# Editing a minibinder against FimE

The target was the bacterial type 1 fimbriae regulatory protein FimE.

Target sequence: MRDYLFPDEIERLIATVKKSPRHGIRNNLMILLTYRHGLRISELVDLRLSDIDLQSGRINCRRLKGSLQNIHPLEGDELRLIKRWLRIRSNPSSEYLFISERGTPITRQAAWRIFKEAGEKAKLEINVRPHMLKHSCGYYLADKGCDTRLIQEYLGHKNIQNTVRYTQTNAKRFEGLWR

Starting binder sequence: QLSEEFYKAMKKIWEFLKKDGKFAARKLDVLDDFMNVDMDSFSLSDWEYLLKIATDFYDGSGSGSHNFSKEQREALERLIELLKEMIRKLKASQ

Backbone model:
Amino acid sequence: MRDYLFPDEIERLIATVKKSPRHGIRNNLMILLTYRHGLRISELVDLRLSDIDLQSGRINCRRLKGSLQNIHPLEGDELRLIKRWLRIRSNPSSEYLFISERGTPITRQAAWRIFKEAGEKAKLEINVRPHMLKHSCGYYLADKGCDTRLIQEYLGHKNIQNTVRYTQTNAKRFEGLWR
Amino acid sequence: QLSEEFYKAMKKIWEFLKKDGKFAARKLDVLDDFMNVDMDSFSLSDWEYLLKIATDFYDGSGSGSHNFSKEQREALERLIELLKEMIRKLKASQ
Repeated sequence: MRDYLFPDEIERLIATVKKSPRHGIRNNLMILLTYRHGLRISELVDLRLSDIDLQSGRINCRRLKGSLQNIHPLEGDELRLIKRWLRIRSNPSSEYLFISERGTPITRQAAWRIFKEAGEKAKLEINVRPHMLKHSCGYYLADKGCDTRLIQEYLGHKNIQNTVRYTQTNAKRFEGLWR
Repeated sequence: QLSEEFYKAMKKIWEFLKKDGKFAARKLDVLDDFMNVDMDSFSLSDWEYLLKIATDFYDGSGSGSHNFSKEQREALERLIELLKEMIRKLKASQ
């Protein structure tokens, strides 16, 4: 059973949520940040405005115990989407990034349903679960040739053993050694 | 009730994995999806997925790779029993 998504599946997921008439911007941002920063669903819904620095283009990834906190850059598309979301959200004074239409923080329940329904509407062959987006981040970085230590630091793993799965089975890392 | 026992068992495993999390981060990733989510939202395939993950973790045949303590194995046994009961009840109601 595959526990991550291919990049084209991520693209299909995002394309699908953009079509939502009421929550496309929010749901797109939720998926995008989860994937690019390797977040757990609990970490995603707990993101605060204080974790985002729009001027420097940085996000503070506050992770559960057992992982290290770290700061990642935000790319231009992420920055634009965050700014759009902040302009339209129902409760502009909230300290949380993700807000329901009633103005309360997005719950784990709501985020879980958002990801699941997006995968169903995108007609993906796999049942999408939020942790798959985090694992997709690790596998994407490994496929792009990032070494295990860089991926370890990016995902905040205290023990490199939690990271080696992304790189250990990738024969691609051995390609070109004799060329 | 069975739902209360499920949430308690999940929380126990969750807290255990967080405490020992440097070797169990991937299992924590999976369980985080289900923590504090209304179990009425779970499909049969979600329950079967959880059972598969818990069983793989218990048998050591999954991605975990370390010997688990007796306490860890007993907690997983209890969770697996609860998951099997939830699946049985769901199938009986169909």

All complexes were modeled, so both structures and binding outcomes are predictions, not measurements.

## Step 1: K22Q/D33E

The binder's loop residue Lys22 touched target Asn159 and hydrogen-bonded through its backbone to Asn162. Binder Asp33, in helix 2, lay against target Pro130 and hydrogen-bonded to His131. The pair of edits ranked worse, so the starting design remained the parent sequence. Both new residues kept the old contacts, Glu33 also reached target Trp112, and binder Ser45 gained a backbone hydrogen bond to target Arg129. These contacts did not explain the decline.

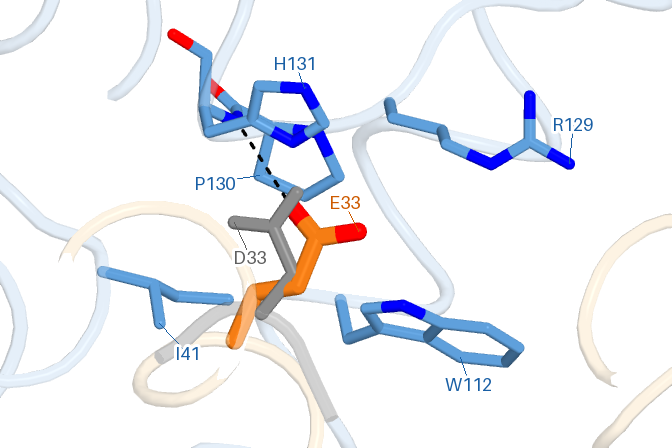
D33E near target Trp112, Pro130 and His131, with the old side chain gray, the new one orange and target residues blue. In every panel, a dashed line is a polar contact in that particular model; the discussion ignores those that don't recur across predictions.

## Step 2: K22G/F23A

Binder Lys22 and its loop neighbor Phe23 both rested on target Asn159. Shrinking them was predicted to strengthen binding, and this variant became the parent sequence. Gly22 kept the backbone bond to target Asn162, while Ala23 only grazed the two asparagines. This polar patch may have offered little to bulky side chains, though neither edit was tested alone.

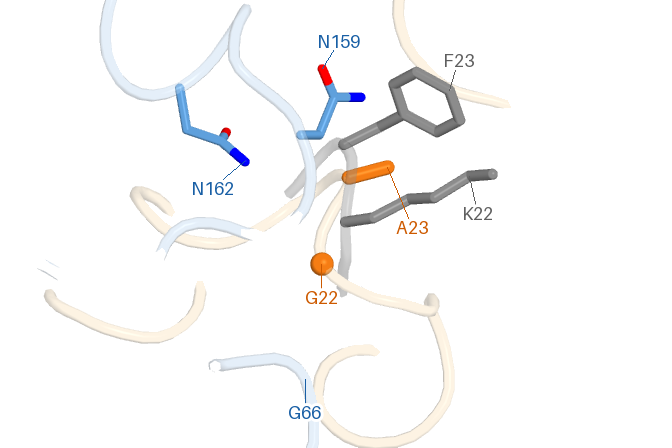
K22G/F23A beside target Gly66, Asn159 and Asn162.

## Step 3: K18F/N36D

Binder Lys18, in helix 1, brushed target Lys65 and Gly66, and loop residue Asn36 brushed target Arg108 and Gln109. The variant was less likely to bind, by the model, and was dropped. Phe18 settled against target Leu64 and Lys65, binder Ala25 gained a backbone bond to target Asn162, and Asp36 stayed peripheral. Added contact did not guarantee a better design, and the cause was unclear.

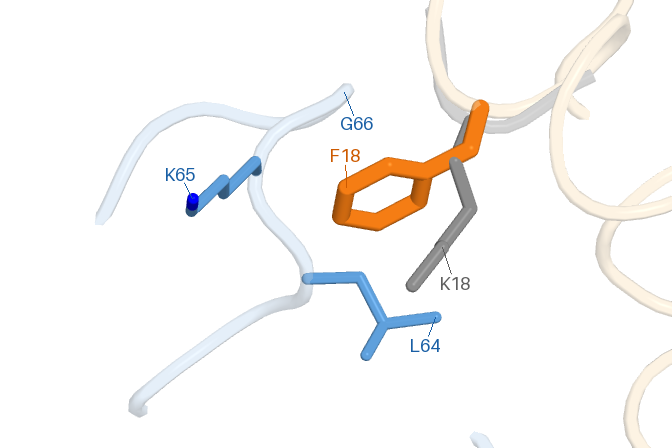
K18F near target Leu64, Lys65 and Gly66.

## Step 4: N36D/Y49Q

Binder Asn36 had little contact with the target, whereas Tyr49, in helix 3, lay against target Arg129 and His131 and hydrogen-bonded to the histidine. These edits were predicted to destabilize the complex severely and were discarded. The model could not place the binder reliably. Since N36D had retained a pose in step 3, losing the broad tyrosine ring was the likelier cause.

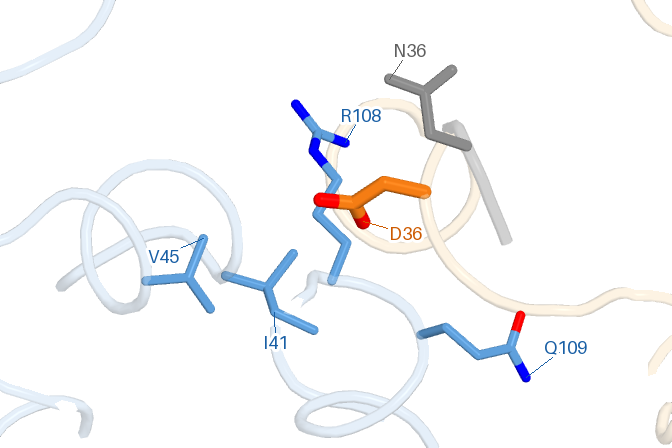
N36D, overlaid on the parent's pose, near target Arg108 and Gln109.

## Step 5: R26Q/N36Q

Binder Arg26, in helix 2, formed a salt bridge with target Asp3 and a hydrogen bond with Tyr166, but sat near the like charge of Arg165. Binder Asn36 remained at the fringe. The variant ranked far worse and was rejected. Its position on the target was uncertain. Neutral glutamine could not preserve the salt bridge, a loss that may have outweighed any relief from repulsion.

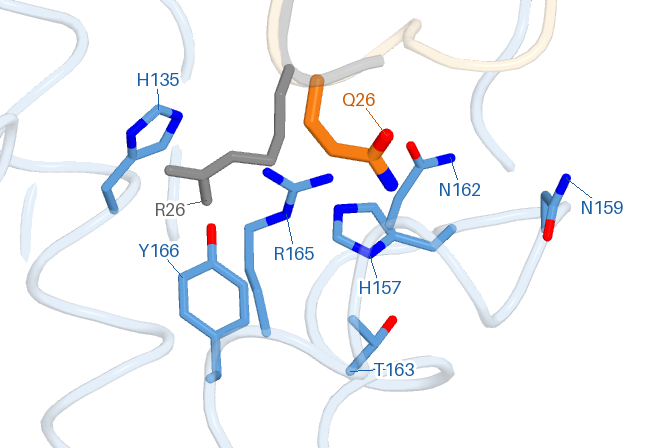
R26Q, overlaid on the parent's pose, near target His135, Arg165 and Tyr166.

## Step 6: L28V/D38Y

Binder Leu28, in helix 2, packed against target Arg40 and Leu64, and loop residue Asp38 hydrogen-bonded through its backbone to target Gln109. The changes were expected to reduce affinity sharply, so the parent sequence stayed. No dependable pose emerged. Valine is shorter and less suited to helices than leucine, while tyrosine may have distorted the loop.

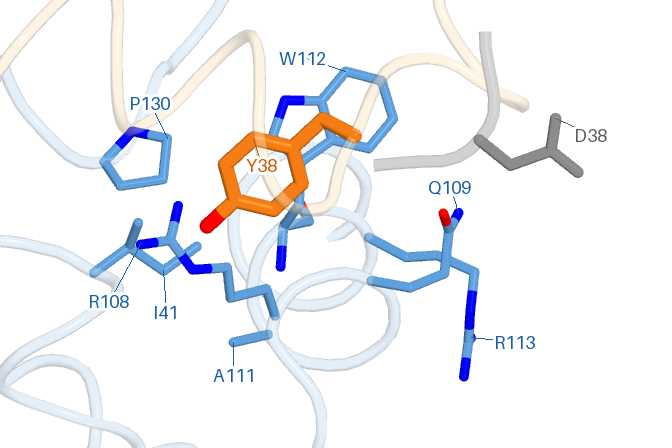
D38Y, overlaid on the parent's pose, near target Arg108, Gln109 and Trp112.

## Step 7: A25K/M35R

Binder Ala25, in helix 2, touched target Asn162, and loop residue Met35 made a backbone hydrogen bond to target Arg108. This variant was much less likely to bind, by the model, and was set aside. Its binding geometry was unresolved. Both edits brought long, positive side chains toward a surface rich in arginine and lysine, so repulsion or crowding was plausible.

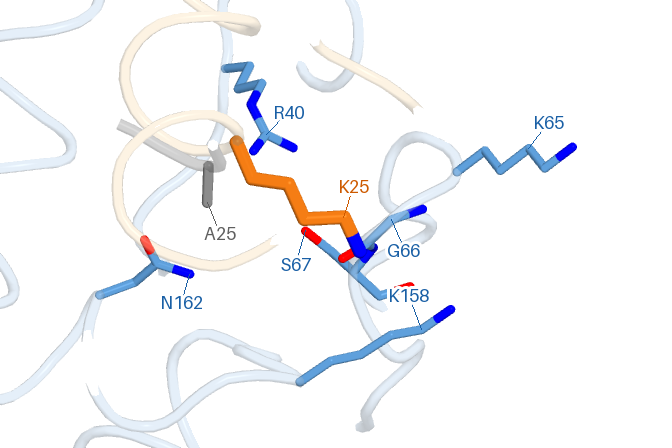
A25K, overlaid on the parent's pose, near target Lys65, Lys158 and Asn162.

## Step 8: I53H/H66Y

Neither binder Ile53, in helix 3, nor loop residue His66 touched the target consistently. Replacing them was predicted to stabilize the complex, and both edits entered the parent sequence. The new residues also lacked steady contacts, but binder Tyr49 now reached target Met132. A subtle shift of helix 3 was possible, although the contacts gave no direct explanation.

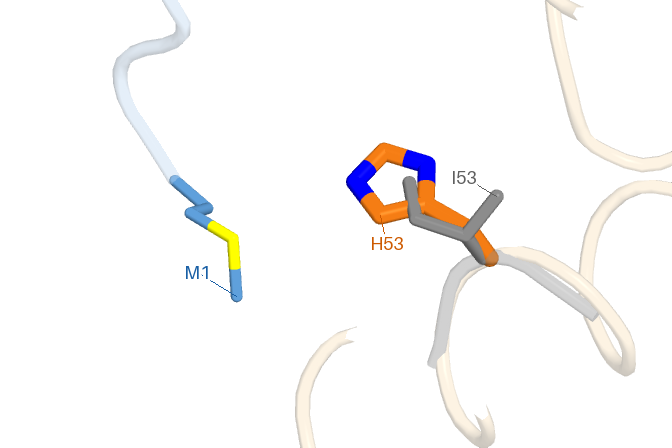
I53H near target Met1.

## Step 9: G22S/F34Y

Binder Gly22 made its backbone bond to target Asn162, and Phe34, in helix 2, skimmed target Trp112 and Arg129. The edits were predicted to weaken binding and were not kept. Ser22 added contact with target Asn159, Tyr34 packed on Trp112, and binder Tyr34 and Ser45 hydrogen-bonded to target Arg129. Binder Tyr49, however, lost contact with target Met1. That loss, or the loop's reduced freedom without glycine, may have offset the gains.

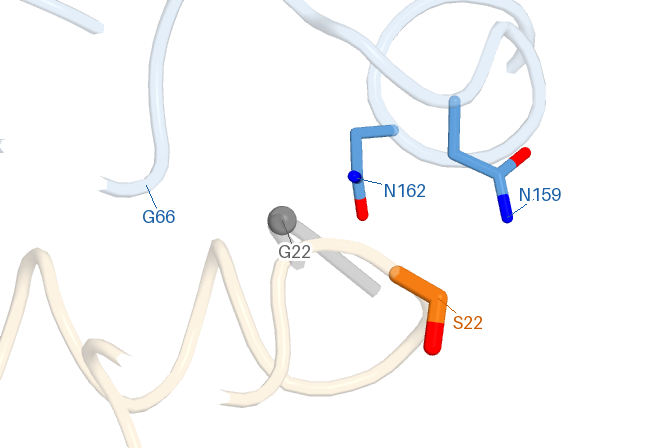
G22S beside target Gly66, Asn159 and Asn162.

## Step 10: D32W/Y49D

Binder Asp32, in helix 2, hydrogen-bonded to target Ser42 and the backbone of Ile41 and Ser42, and formed a salt bridge with Arg108. Binder Tyr49 covered target Met1, Arg129, His131 and Met132. The variant ranked far worse and was abandoned. The model found no convincing placement. Tryptophan could not reproduce the carboxylate's polar network, and aspartate lacked tyrosine's packing surface, so either edit could have been responsible.

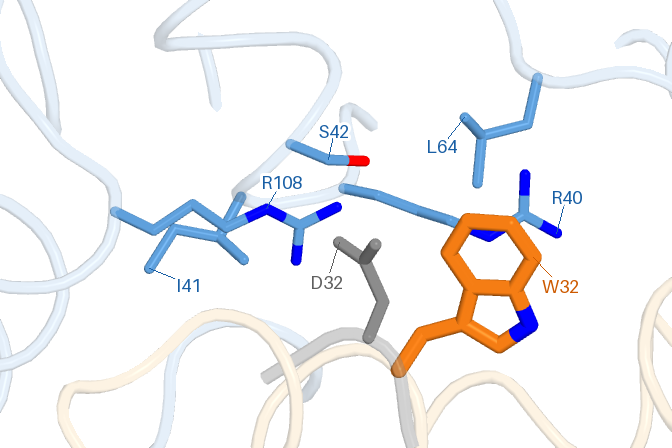
D32W, overlaid on the parent's pose, near target Ile41, Ser42 and Arg108.

## Step 11: L28F/N36K

Binder Leu28 leaned on target Arg40 and Leu64, while Asn36 barely met target Arg108 and Gln109. A large drop in affinity was predicted, leaving the parent sequence unchanged. No trustworthy contacts could be assigned. The rigid phenyl ring may have fitted poorly, and lysine may have been repelled by target Arg108.

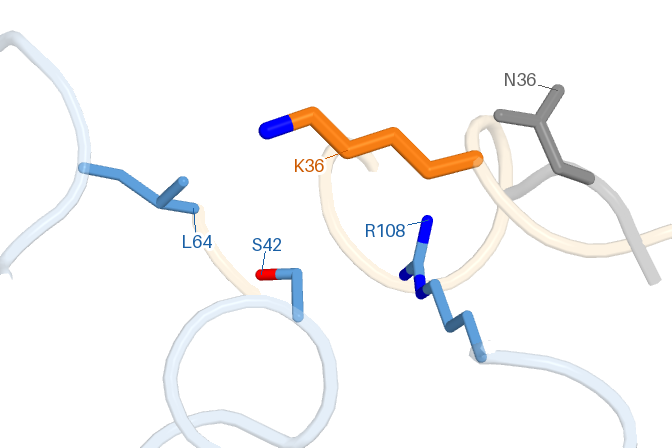
N36K with target Ser42, Leu64 and Arg108.

## Step 12: D32E/M35A

Binder Asp32 linked the target's Ser42 region to Arg108, which also bonded to the backbone of binder Met35. These edits were predicted to weaken binding greatly and were discarded. The pose became uncertain even though the negative charge remained. Glutamate may have been too long for the hydrogen-bond network, or the methionine side chain may have supported the loop.

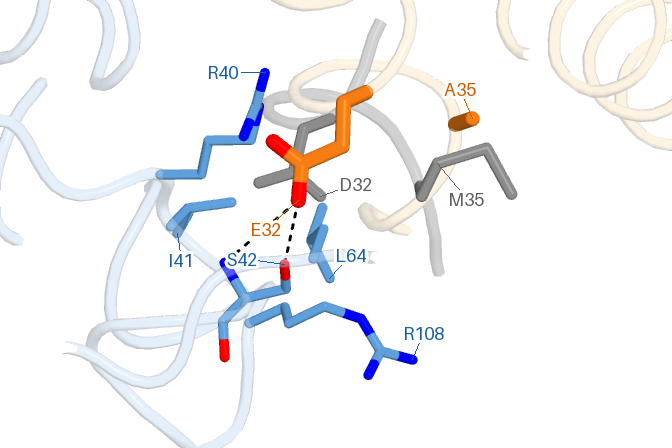
D32E/M35A near target Arg40, Ser42 and Arg108.

## Step 13: M35D/D46Q

Binder Met35 bonded through its backbone to target Arg108, and Asp46, in helix 3, formed salt bridges with target Lys116 and Arg129. The model judged the variant far less likely to bind, and it was dropped. It had no reliable pose. Glutamine removed the charge behind those bridges, and this further replacement of Met35 again raised the possibility that methionine held the loop in shape.

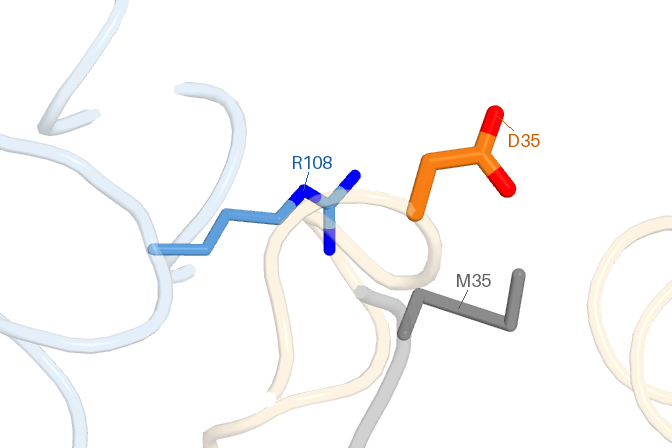
M35D, overlaid on the parent's pose, beside target Arg108.

## Step 14: L28Y/D29E

Binder Leu28 touched target Arg40 and Leu64. Its helix neighbor Asp29 formed salt bridges with target Arg40 and Lys134 and a hydrogen bond with His135. The pair was predicted to destabilize the complex markedly, so the parent sequence stood. The interface could not be defined. Tyrosine may have suited the leucine site poorly, and glutamate may have carried the charge beyond its partners.

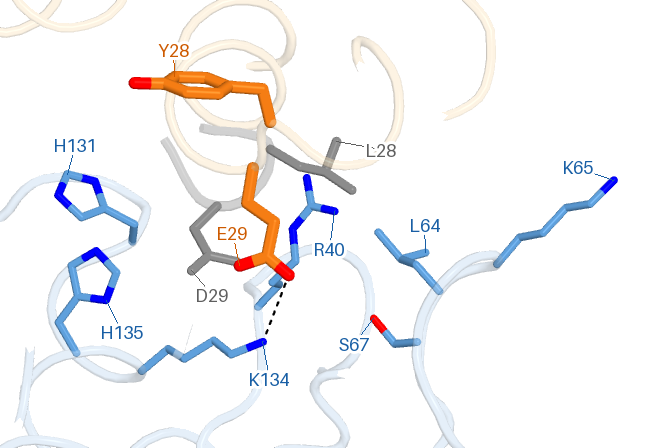
L28Y/D29E near target Arg40, Leu64, Lys134 and His135.

## Step 15: R26P/D46Y

Binder Arg26 paired with target Asp3 and touched Asn162, Arg165 and Tyr166, while binder Asp46 paired with target Lys116 and Arg129. Affinity was expected to fall steeply, and the edits were rejected. No clear binding mode remained. As in steps 5 and 13, losing the salt bridges was a likely cost, and proline could also have disturbed helix 2.

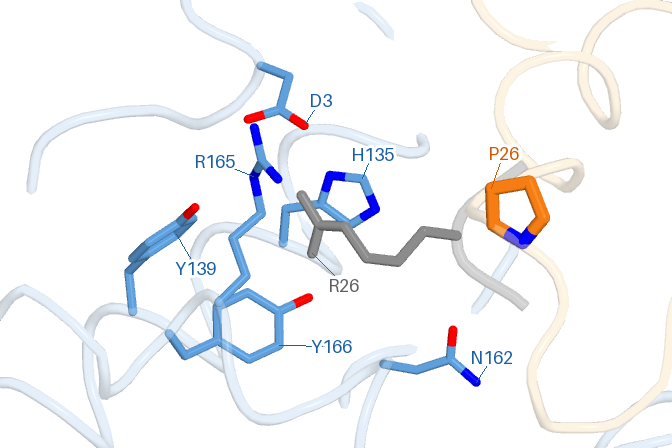
R26P, overlaid on the parent's pose, near target Asp3, Arg165 and Tyr166.

## Step 16: S41F/S45D

The binder's loop residue Ser41 hydrogen-bonded to target Gln109 and touched Trp112. Binder Ser45, in helix 3, hydrogen-bonded to target Asn127. These edits were expected to enhance affinity and joined the parent sequence.

Phe41 gave up the hydrogen bond but spread across target Gln109, Trp112 and Arg113. Asp45 kept the Asn127 bond and added a salt bridge to target Arg129. Binder Asp33 and Phe34 also packed on target Trp112. Elsewhere, binder Gly22 lost its bond to target Asn162, Ala25 shifted from Asn162 to His157, and Arg26 no longer lay near target Arg165. Broader packing and better charge matching probably helped, though the edits' shares could not be separated.

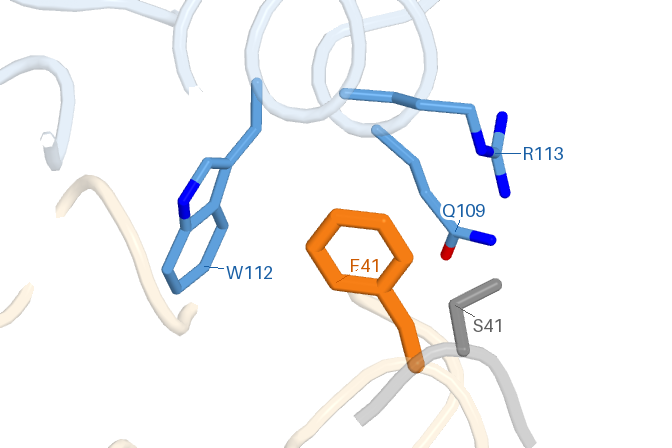
S41F against target Gln109, Trp112 and Arg113.

## Step 17: L28Q/Y49E

Binder Leu28 rested on target Arg40, and Tyr49 on target Met1, Arg129, His131 and Met132. The variant ranked far worse and was not adopted. The model could not settle on a pose. Both edits exchanged nonpolar surface for polar groups, and a negative charge near target Arg129 apparently could not compensate.

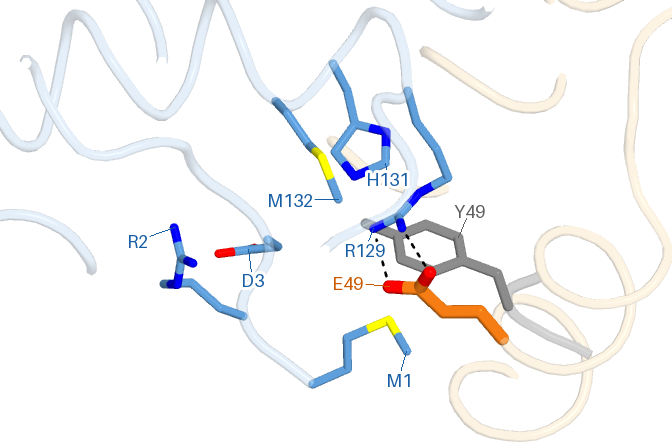
Y49E near target Met1, Arg129, His131 and Met132.

## What the predictions favor against FimE

The best design came from step 16 and carried K22G/F23A/S41F/S45D/I53H/H66Y. It ranked far better than the start and had a confidently modeled interface.

Final binder sequence: QLSEEFYKAMKKIWEFLKKDGGAAARKLDVLDDFMNVDMDFFSLDDWEYLLKHATDFYDGSGSGSYNFSKEQREALERLIELLKEMIRKLKASQ

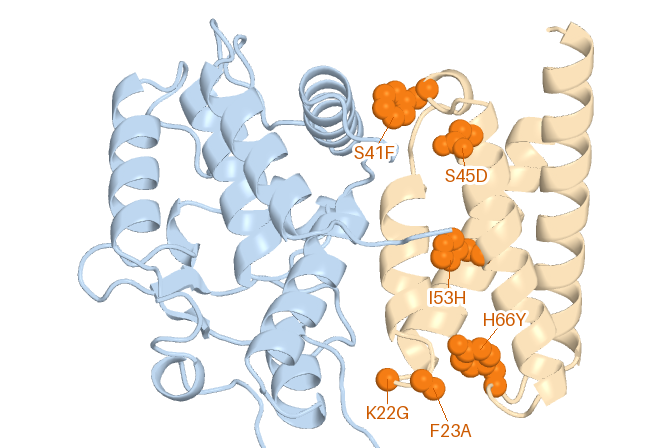
The final complex, with the target pale blue, the binder pale orange and side chains changed from the start as orange spheres.

The predictions favored short acidic side chains facing FimE's positive surface: binder Asp29 at target Arg40 and Lys134, Asp32 at Ser42 and Arg108, Asp33 at His131, and Asp45 and Asp46 around Asn127, Arg129 and Lys116. Binder Arg26 supplied the opposite charge for target Asp3.

They also favored aromatic packing, with binder Phe34, Phe41 and Phe42 around target Trp112, and Tyr49 against target His131 and Met132. Leucine suited binder position 28, methionine position 35, and small residues positions 22 and 23.

Because edits came in pairs, these preferences remained inferences. The predictions argued against lengthening the interface aspartates even to glutamate, removing the salt bridges, replacing binder Leu28, Met35 or Tyr49, and adding positive charge near target Arg108.